Minibinder variants against a Poribacteria thioesterase domain protein

The target is the thioesterase putative domain-containing protein from Poribacteria bacterium.

Target sequence: MTVEHVIGFCFQGMLDYIQQFIDQEIPIARKMGIKVNSYLPTRIALDIPLQANRNHLHTAFGGSIYSGLVLTGCCLLIGNLRANDLAGDVVIQRGEVEYYKPINDDFEVVCALVDMAQISSFLDRFARKGKAEIMLNSTIRVRNELLAEFTGKYVVLANH

Starting binder sequence: SKEEMRLTAMKLIQMIEDALKKVKDEDLSEELADLIMKLSEIFDALDAGTATKKNLKDGVKYIKQARKALKKAKKEIEEQEANN

Here is the predicted structure of the unmutated complex.
Amino acid sequence: MTVEHVIGFCFQGMLDYIQQFIDQEIPIARKMGIKVNSYLPTRIALDIPLQANRNHLHTAFGGSIYSGLVLTGCCLLIGNLRANDLAGDVVIQRGEVEYYKPINDDFEVVCALVDMAQISSFLDRFARKGKAEIMLNSTIRVRNELLAEFTGKYVVLANH
Amino acid sequence: SKEEMRLTAMKLIQMIEDALKKVKDEDLSEELADLIMKLSEIFDALDAGTATKKNLKDGVKYIKQARKALKKAKKEIEEQEANN
């Protein structure tokens, strides 16, 4: 069994938690059909169906691509907050996307951290101060070809 | 304690993720990936409040196995560096 195959079976409880959050708290994402594919503390993947998100050319709508890219980073943070018994509101402050090529099939959005220190530092700052910021990168690839790339500045604030 | 085991499982998973980026031995990589899956099952059960006595026994076993596997990973990485 390959490493990639095993990762798909990890954290099924956390995956369900994140999926329920999307379905209950983000109605538009539910209508988009967004599903959590896999979760690890340093990497999350969301699956987005083309059919509900197509444009007039039968490729993926740019707004749906952007929304998926933004949401994937949010979901990574939501999972890490939950895993550490922290409660906070995740918001995006700034986002930049590059659309390289049309997406003409169901697609997967991946948010991955390069270094665990990044997420550990963020969680520590949030736990101590009730607010923290983090820069996250998300991508869409098909057969290892990069189709879209995103960088976002996320802020987490203590619940009030 | 259950809370200590839950936090330990998460920390070990994070360390194993780091090691998987560097390890090249296929058998060790598969061992590490299997441990992530097993530790994540323990974490999920503890986090949901549904951990059984068997889950707790398995958690102790998996934590010991993960520490041993991480020692193997550290040794391989050091050998890679010595050959440069």

All structures and effects on binding described here are computed rather than measured.

R6M+E17V is predicted to bind worse than the starting design, which serves as the reference until a candidate improves on it. In the reference, binder Arg6 forms a salt bridge with target Asp85 and a hydrogen bond to the Ala83 backbone, while binder Glu17 lies against target Leu40 and hydrogen-bonds to Thr42. Neither hydrophobic replacement can supply those polar links from helix 1, and the candidate has no reliable bound structure.

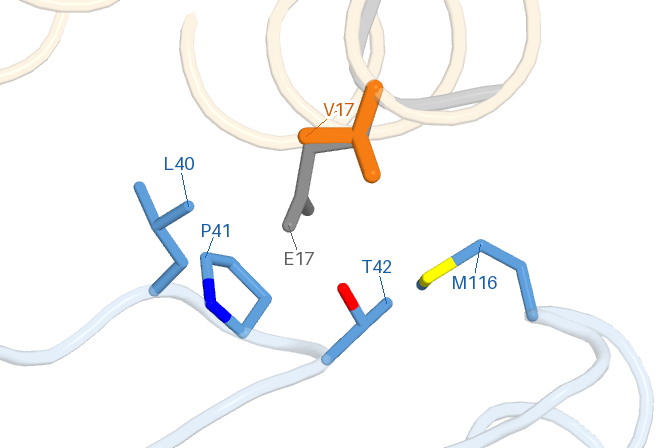
E17V overlaid on the reference pose near target Leu40 and Thr42, with the old side chain gray, the new one orange and target residues blue. Here and below, any dashes link polar atoms that lie close in one sampled model; a bond that most other predictions lack is treated as absent in the text.

The calculation strongly disfavors A33L+D44N. On helix 2, binder Ala33 sits against target Val3 and Val6, and binder Asp44 hydrogen-bonds to the target backbone at Gln12, Gly13 and Met14. A carboxylate suits backbone NH groups better than a neutral amide does, and leucine may crowd the valines, but the new contacts are too uncertain to confirm either idea.

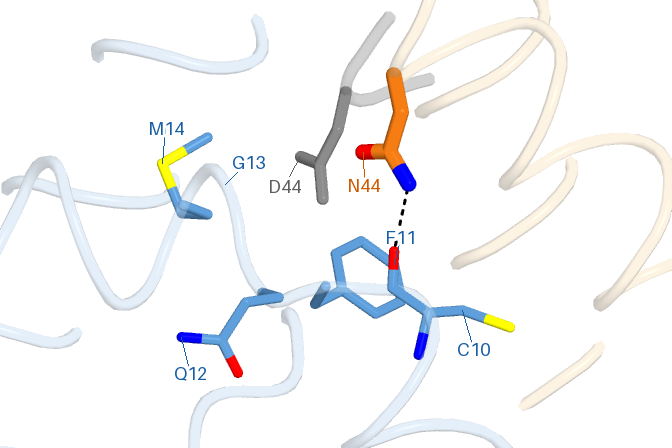
D44N beside target residues Cys10 through Met14.

A33L+D47E is predicted to impair binding. Leucine again replaces the small alanine, and binder Asp47, which pairs with target Arg82 but lies near the like-charged Asp85, grows longer while staying negative. Without a dependable pose, the two effects cannot be separated.

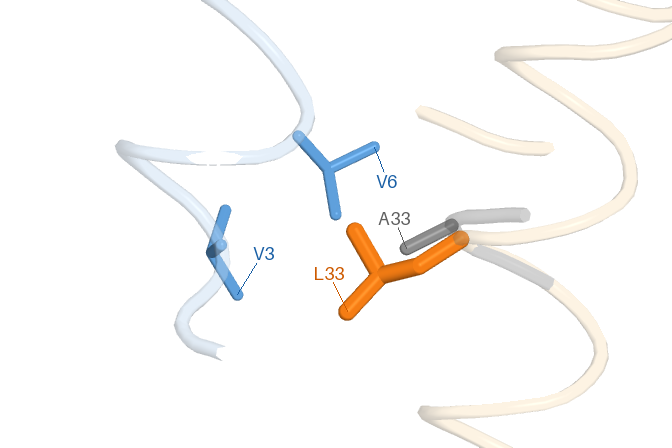
A33L with target Val3 and Val6.

D47F alone is predicted to be deleterious. It removes the charge that pairs with target Arg82, a plausible cost, and where the ring settles is unresolved.

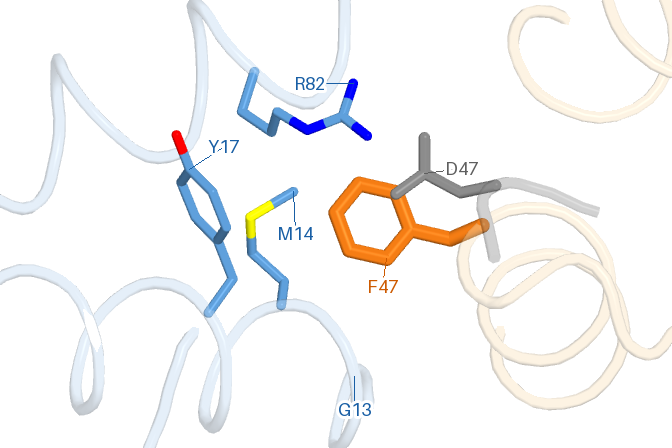
D47F among target Gly13, Met14, Tyr17 and Arg82.

The candidate R6K+E17I is predicted to bind much worse and cannot be placed reliably on the target. Lysine keeps the positive charge but may be unable to engage target Ala83 and Asp85 together as arginine's broad tip does. Isoleucine also gives up the hydrogen bond to target Thr42.

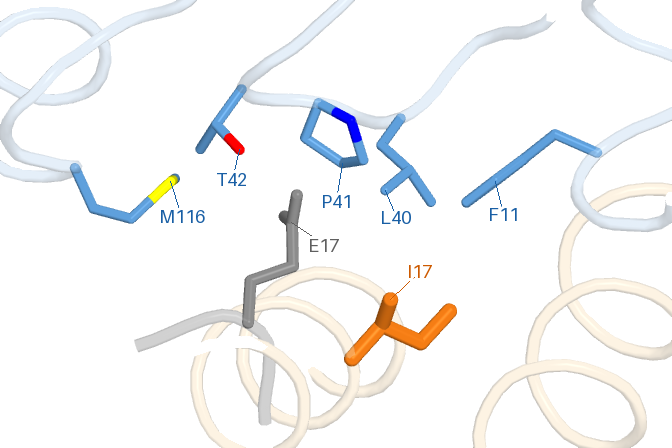
E17I overlaid on the reference pose near target Leu40, Pro41 and Thr42.

L20M is predicted to be neutral. Binder Leu20 on helix 1 only grazes target Val3, whereas methionine rests against it, and binder Glu30 picks up target Met1. Contacts from binder Ile36 to target Cys10 and from binder Met37 to target Val6 disappear, perhaps cancelling the gain, and the reference stays unchanged.

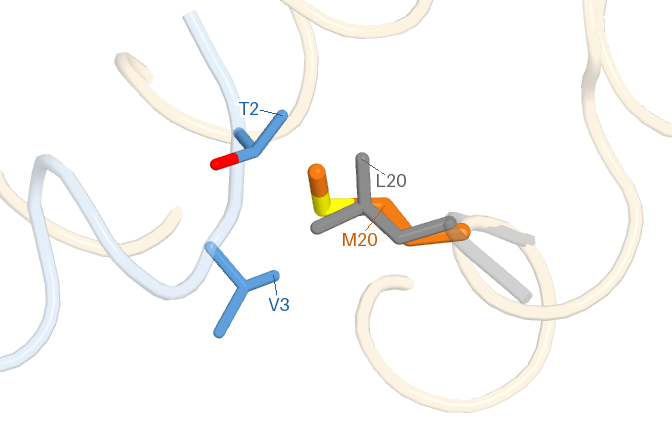
L20M next to target Thr2 and Val3.

R6H+I36E is strongly disfavored by the calculation. Histidine is shorter than arginine and mostly uncharged, a poor partner for target Asp85, while glutamate puts a charge where binder Ile36 meets target Cys10. Either could be responsible, as no trustworthy complex emerges.

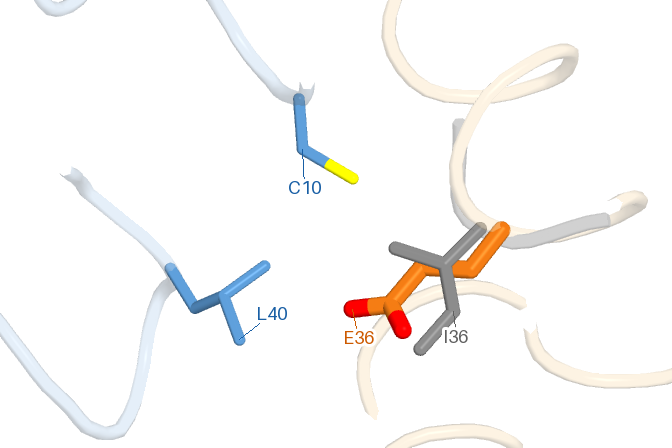
I36E overlaid on the reference pose by target Cys10 and Leu40.

A33F+M37W is predicted to impair binding severely. Binder Ala33 and Met37 together cover target Val3, Val6 and Phe9. The candidate's placement is uncertain, but two large rings a helical turn apart may be more than this hydrophobic patch can hold.

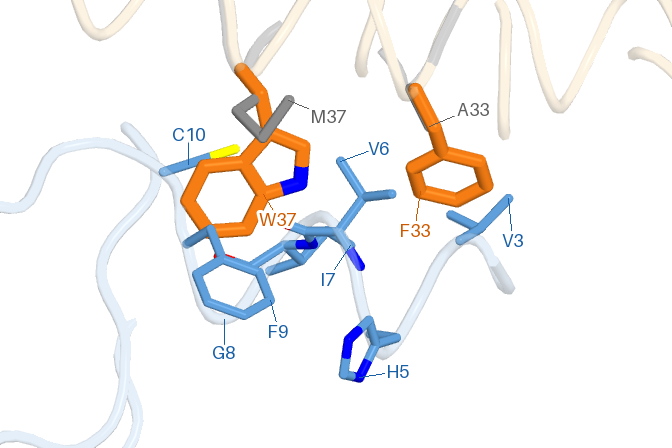
A33F+M37W overlaid on the reference pose near target Val3, Val6 and Phe9.

For F43Y+D44F, the prediction is much worse binding, with no well-defined pose. Tyrosine adds a hydroxyl where binder Phe43 meets the nonpolar Phe11 and Ala83 of the target. A ring at binder position 44 cannot make aspartate's hydrogen bonds to the target backbone, so both swaps may mismatch their surroundings.

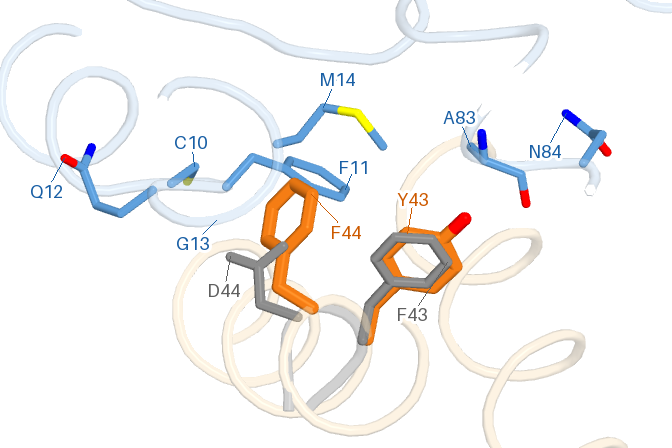
F43Y+D44F overlaid on the reference pose near target Phe11, Gly13 and Ala83.

R6N+S29I is predicted to be highly deleterious. Asparagine lacks the reach and charge that binder Arg6 offers target Asp85, and isoleucine adds bulk where binder Ser29 skims target Val3. The new contacts are unresolved. Each candidate that replaces Arg6 fares worse, which suggests that it matters, although each also carries a second swap.

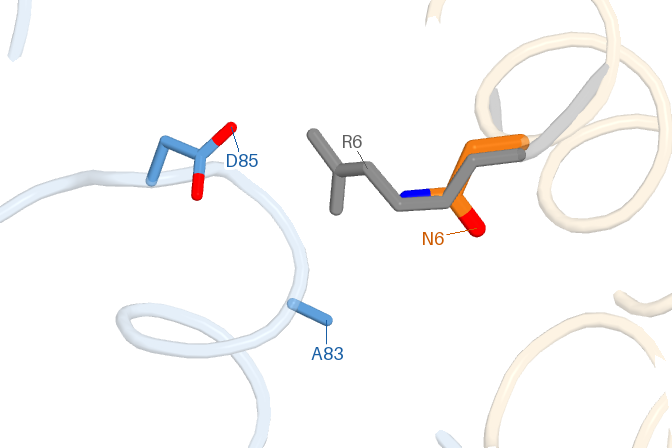
R6N overlaid on the reference pose with target Ala83 and Asp85.

E3K+D47F is predicted to bind much better and becomes the reference. Binder Glu3 and Asp47 both place negative charge near target Asp85; after the swaps, Lys3 forms a salt bridge with it, and Phe47 nestles against target Gly13, Met14, Tyr17 and Arg82. The binder shifts, bringing its Leu7 to target Asn84, its Gln14 to the target Thr42 backbone, and its Arg6 near the like-charged target Arg82. Binder Ile13 leaves target Pro41, and binder Glu17 leaves target Thr42. Since D47F alone is disfavored, E3K makes the difference, possibly by stabilizing a pose in which the ring fits, though its effect without D47F is untested.

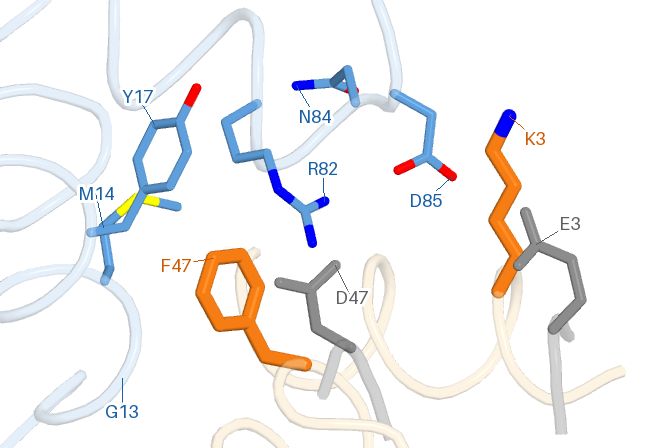
E3K+D47F with target Gly13, Met14, Tyr17, Arg82 and Asp85.

The calculation strongly favors E17V, which is carried forward. In the shifted pose, binder Glu17 lies against target Ile7 and Leu40 without its former hydrogen bond. Valine keeps both contacts, probably without the cost of burying a charge, and binder Lys21 now reaches target Val3. The earlier result with this swap involves both R6M and a reference in which Glu17 still bonds to target Thr42, so context may explain the contrast.

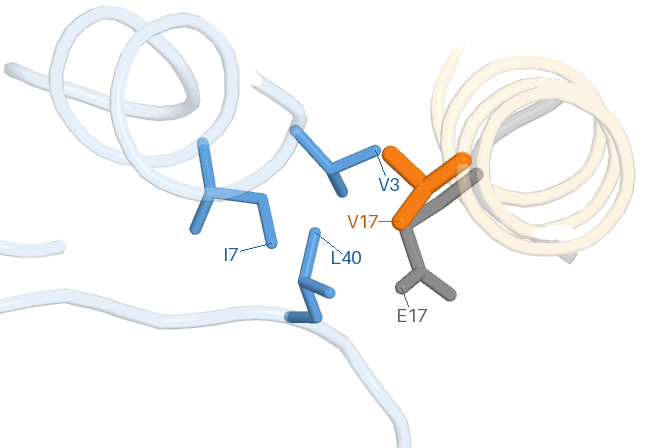
E17V with target Val3, Ile7 and Leu40.

S1G+K21E leaves predicted binding about the same and is not kept. Binder position 1 has no lasting contact with the target in either form. Lysine and glutamate at binder position 21 both lean on target Val3, suggesting that the sign of the charge matters little there.

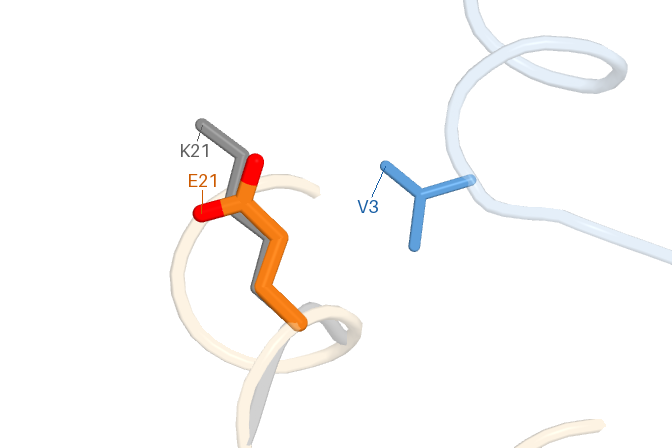
K21E beside target Val3.

Q14T+M37Y is predicted to bind worse. Binder Gln14 spans target Leu40, Pro41, Thr42 and Met116 and hydrogen-bonds to both the backbone and side chain of Thr42; the shorter threonine retains only Met116. Tyrosine at binder position 37 keeps target Phe9 and adds Met1, so the lost glutamine contacts are the likelier cause, although neither swap is isolated.

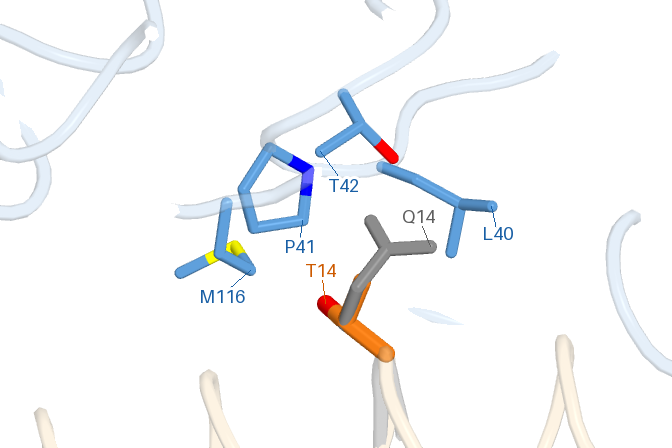
Q14T with target Leu40, Pro41, Thr42 and Met116.

E26K+F47L is predicted to be neutral, and the reference stands. Binder position 26 makes no stable target contact. Leucine at 47 gives up target Gly13 and Tyr17 but holds Met14 and Arg82, and its backbone hydrogen-bonds to the latter. New links from binder Lys3 to the target Asn84 backbone and from binder Phe43 to target Met14 may compensate for the smaller side chain.

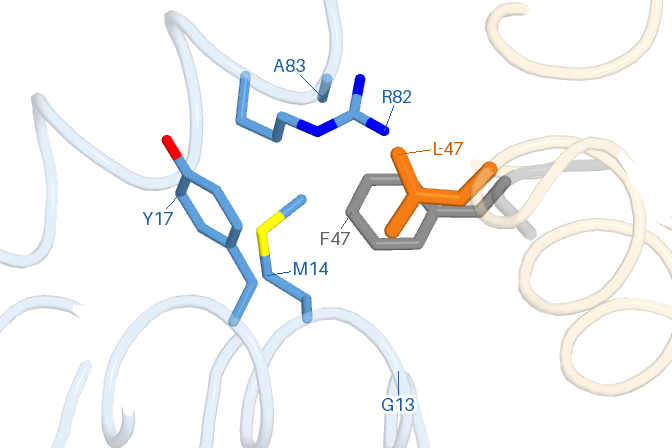
F47L among target Gly13, Met14, Tyr17 and Arg82.

K21E+I36A is predicted to improve binding and becomes the reference. Binder position 21 stays on target Val3. Where binder Ile36 presses against target Val6, alanine only brushes Val6 and Cys10, and binder Ser40 gains contact with that cysteine. The neutral result for S1G+K21E hints that the gain comes from the smaller residue letting helix 2 settle, but I36A is not tested alone.

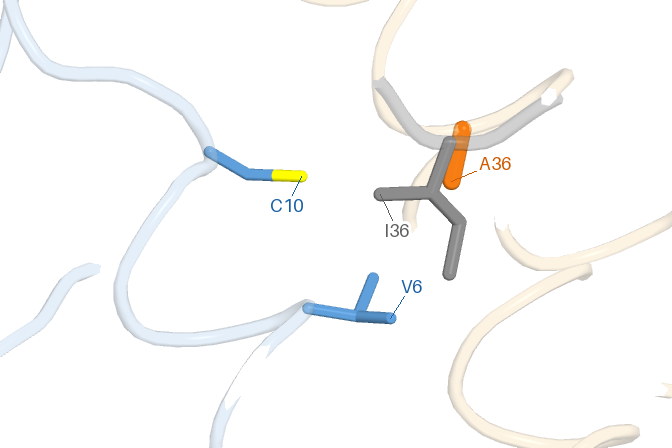
I36A with target Val6 and Cys10.

I13M+F43S is heavily disfavored by the calculation. Methionine at binder position 13 keeps isoleucine's contacts with target Cys10 and Phe11, but serine at 43 loses the ring's hold on Phe11. Binder Ser40 also loses its hydrogen bond to that residue's backbone, and binder Met10 and Lys11 part from target Pro41 and Met116, respectively. Removing the ring probably loosens both helices, though I13M may contribute.

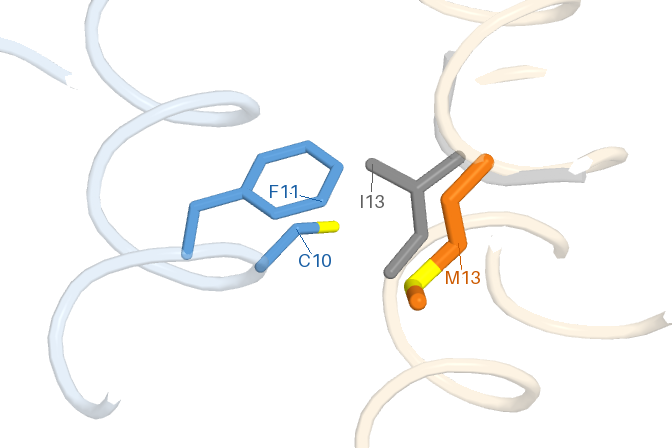
I13M beside target Cys10 and Phe11.

M37F+Q65K is predicted to bind about as well as the reference and is not adopted. Phenylalanine at binder position 37 keeps methionine's contact with target Phe9 but drops Met1. Binder position 65, on helix 3, has no persistent target contact before or after.

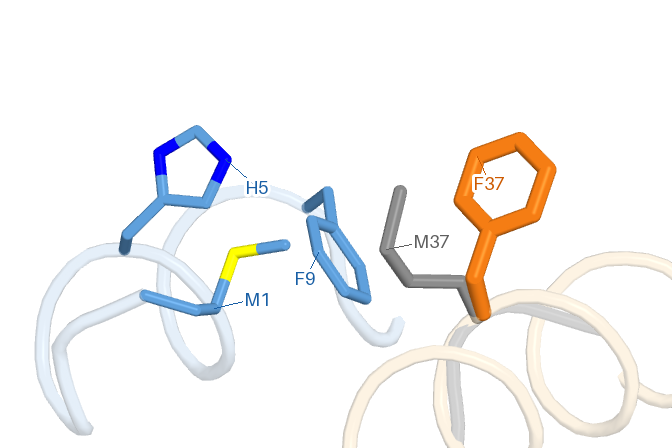
M37F with target Met1, His5 and Phe9.

The best design overall carries E3K+E17V+K21E+I36A+D47F and is predicted to bind much better than the start.

Final binder sequence: SKKEMRLTAMKLIQMIVDALEKVKDEDLSEELADLAMKLSEIFDALFAGTATKKNLKDGVKYIKQARKALKKAKKEIEEQEANN

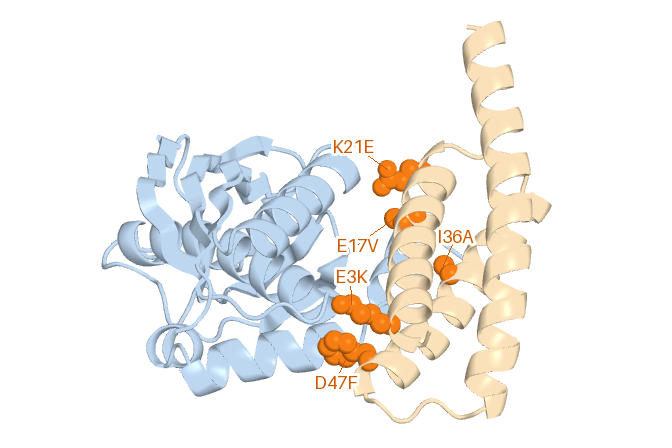
The final complex, with the target pale blue, the binder pale orange and side chains that differ from the start as orange spheres.

Against this target, the predictions favor a hydrophobic center in which binder Met10, Ile13 and Phe43 surround target Phe11. Near target Asp85 they favor positive charge, from binder Lys3 and Arg6. With Lys3 present, binder position 47 suits phenylalanine or leucine against target Met14 and Arg82, and position 17 suits valine against target Ile7 and Leu40. The favored designs also keep polar anchors: binder Gln14 for target Thr42, and binder Ser40 and Asp44 for the target backbone at Phe11 and Gly13. Alanine appears to suit binder position 36, while 21 tolerates either charge and 37 accepts methionine or phenylalanine.

The predictions argue against acidic side chains near target Asp85 or on the Ile7 and Leu40 patch. On the weaker evidence of paired swaps, they also argue against replacing binder Arg6 or Asp44, shortening Gln14, adding bulk at 33, putting an acid at 36, or making 43 small or polar.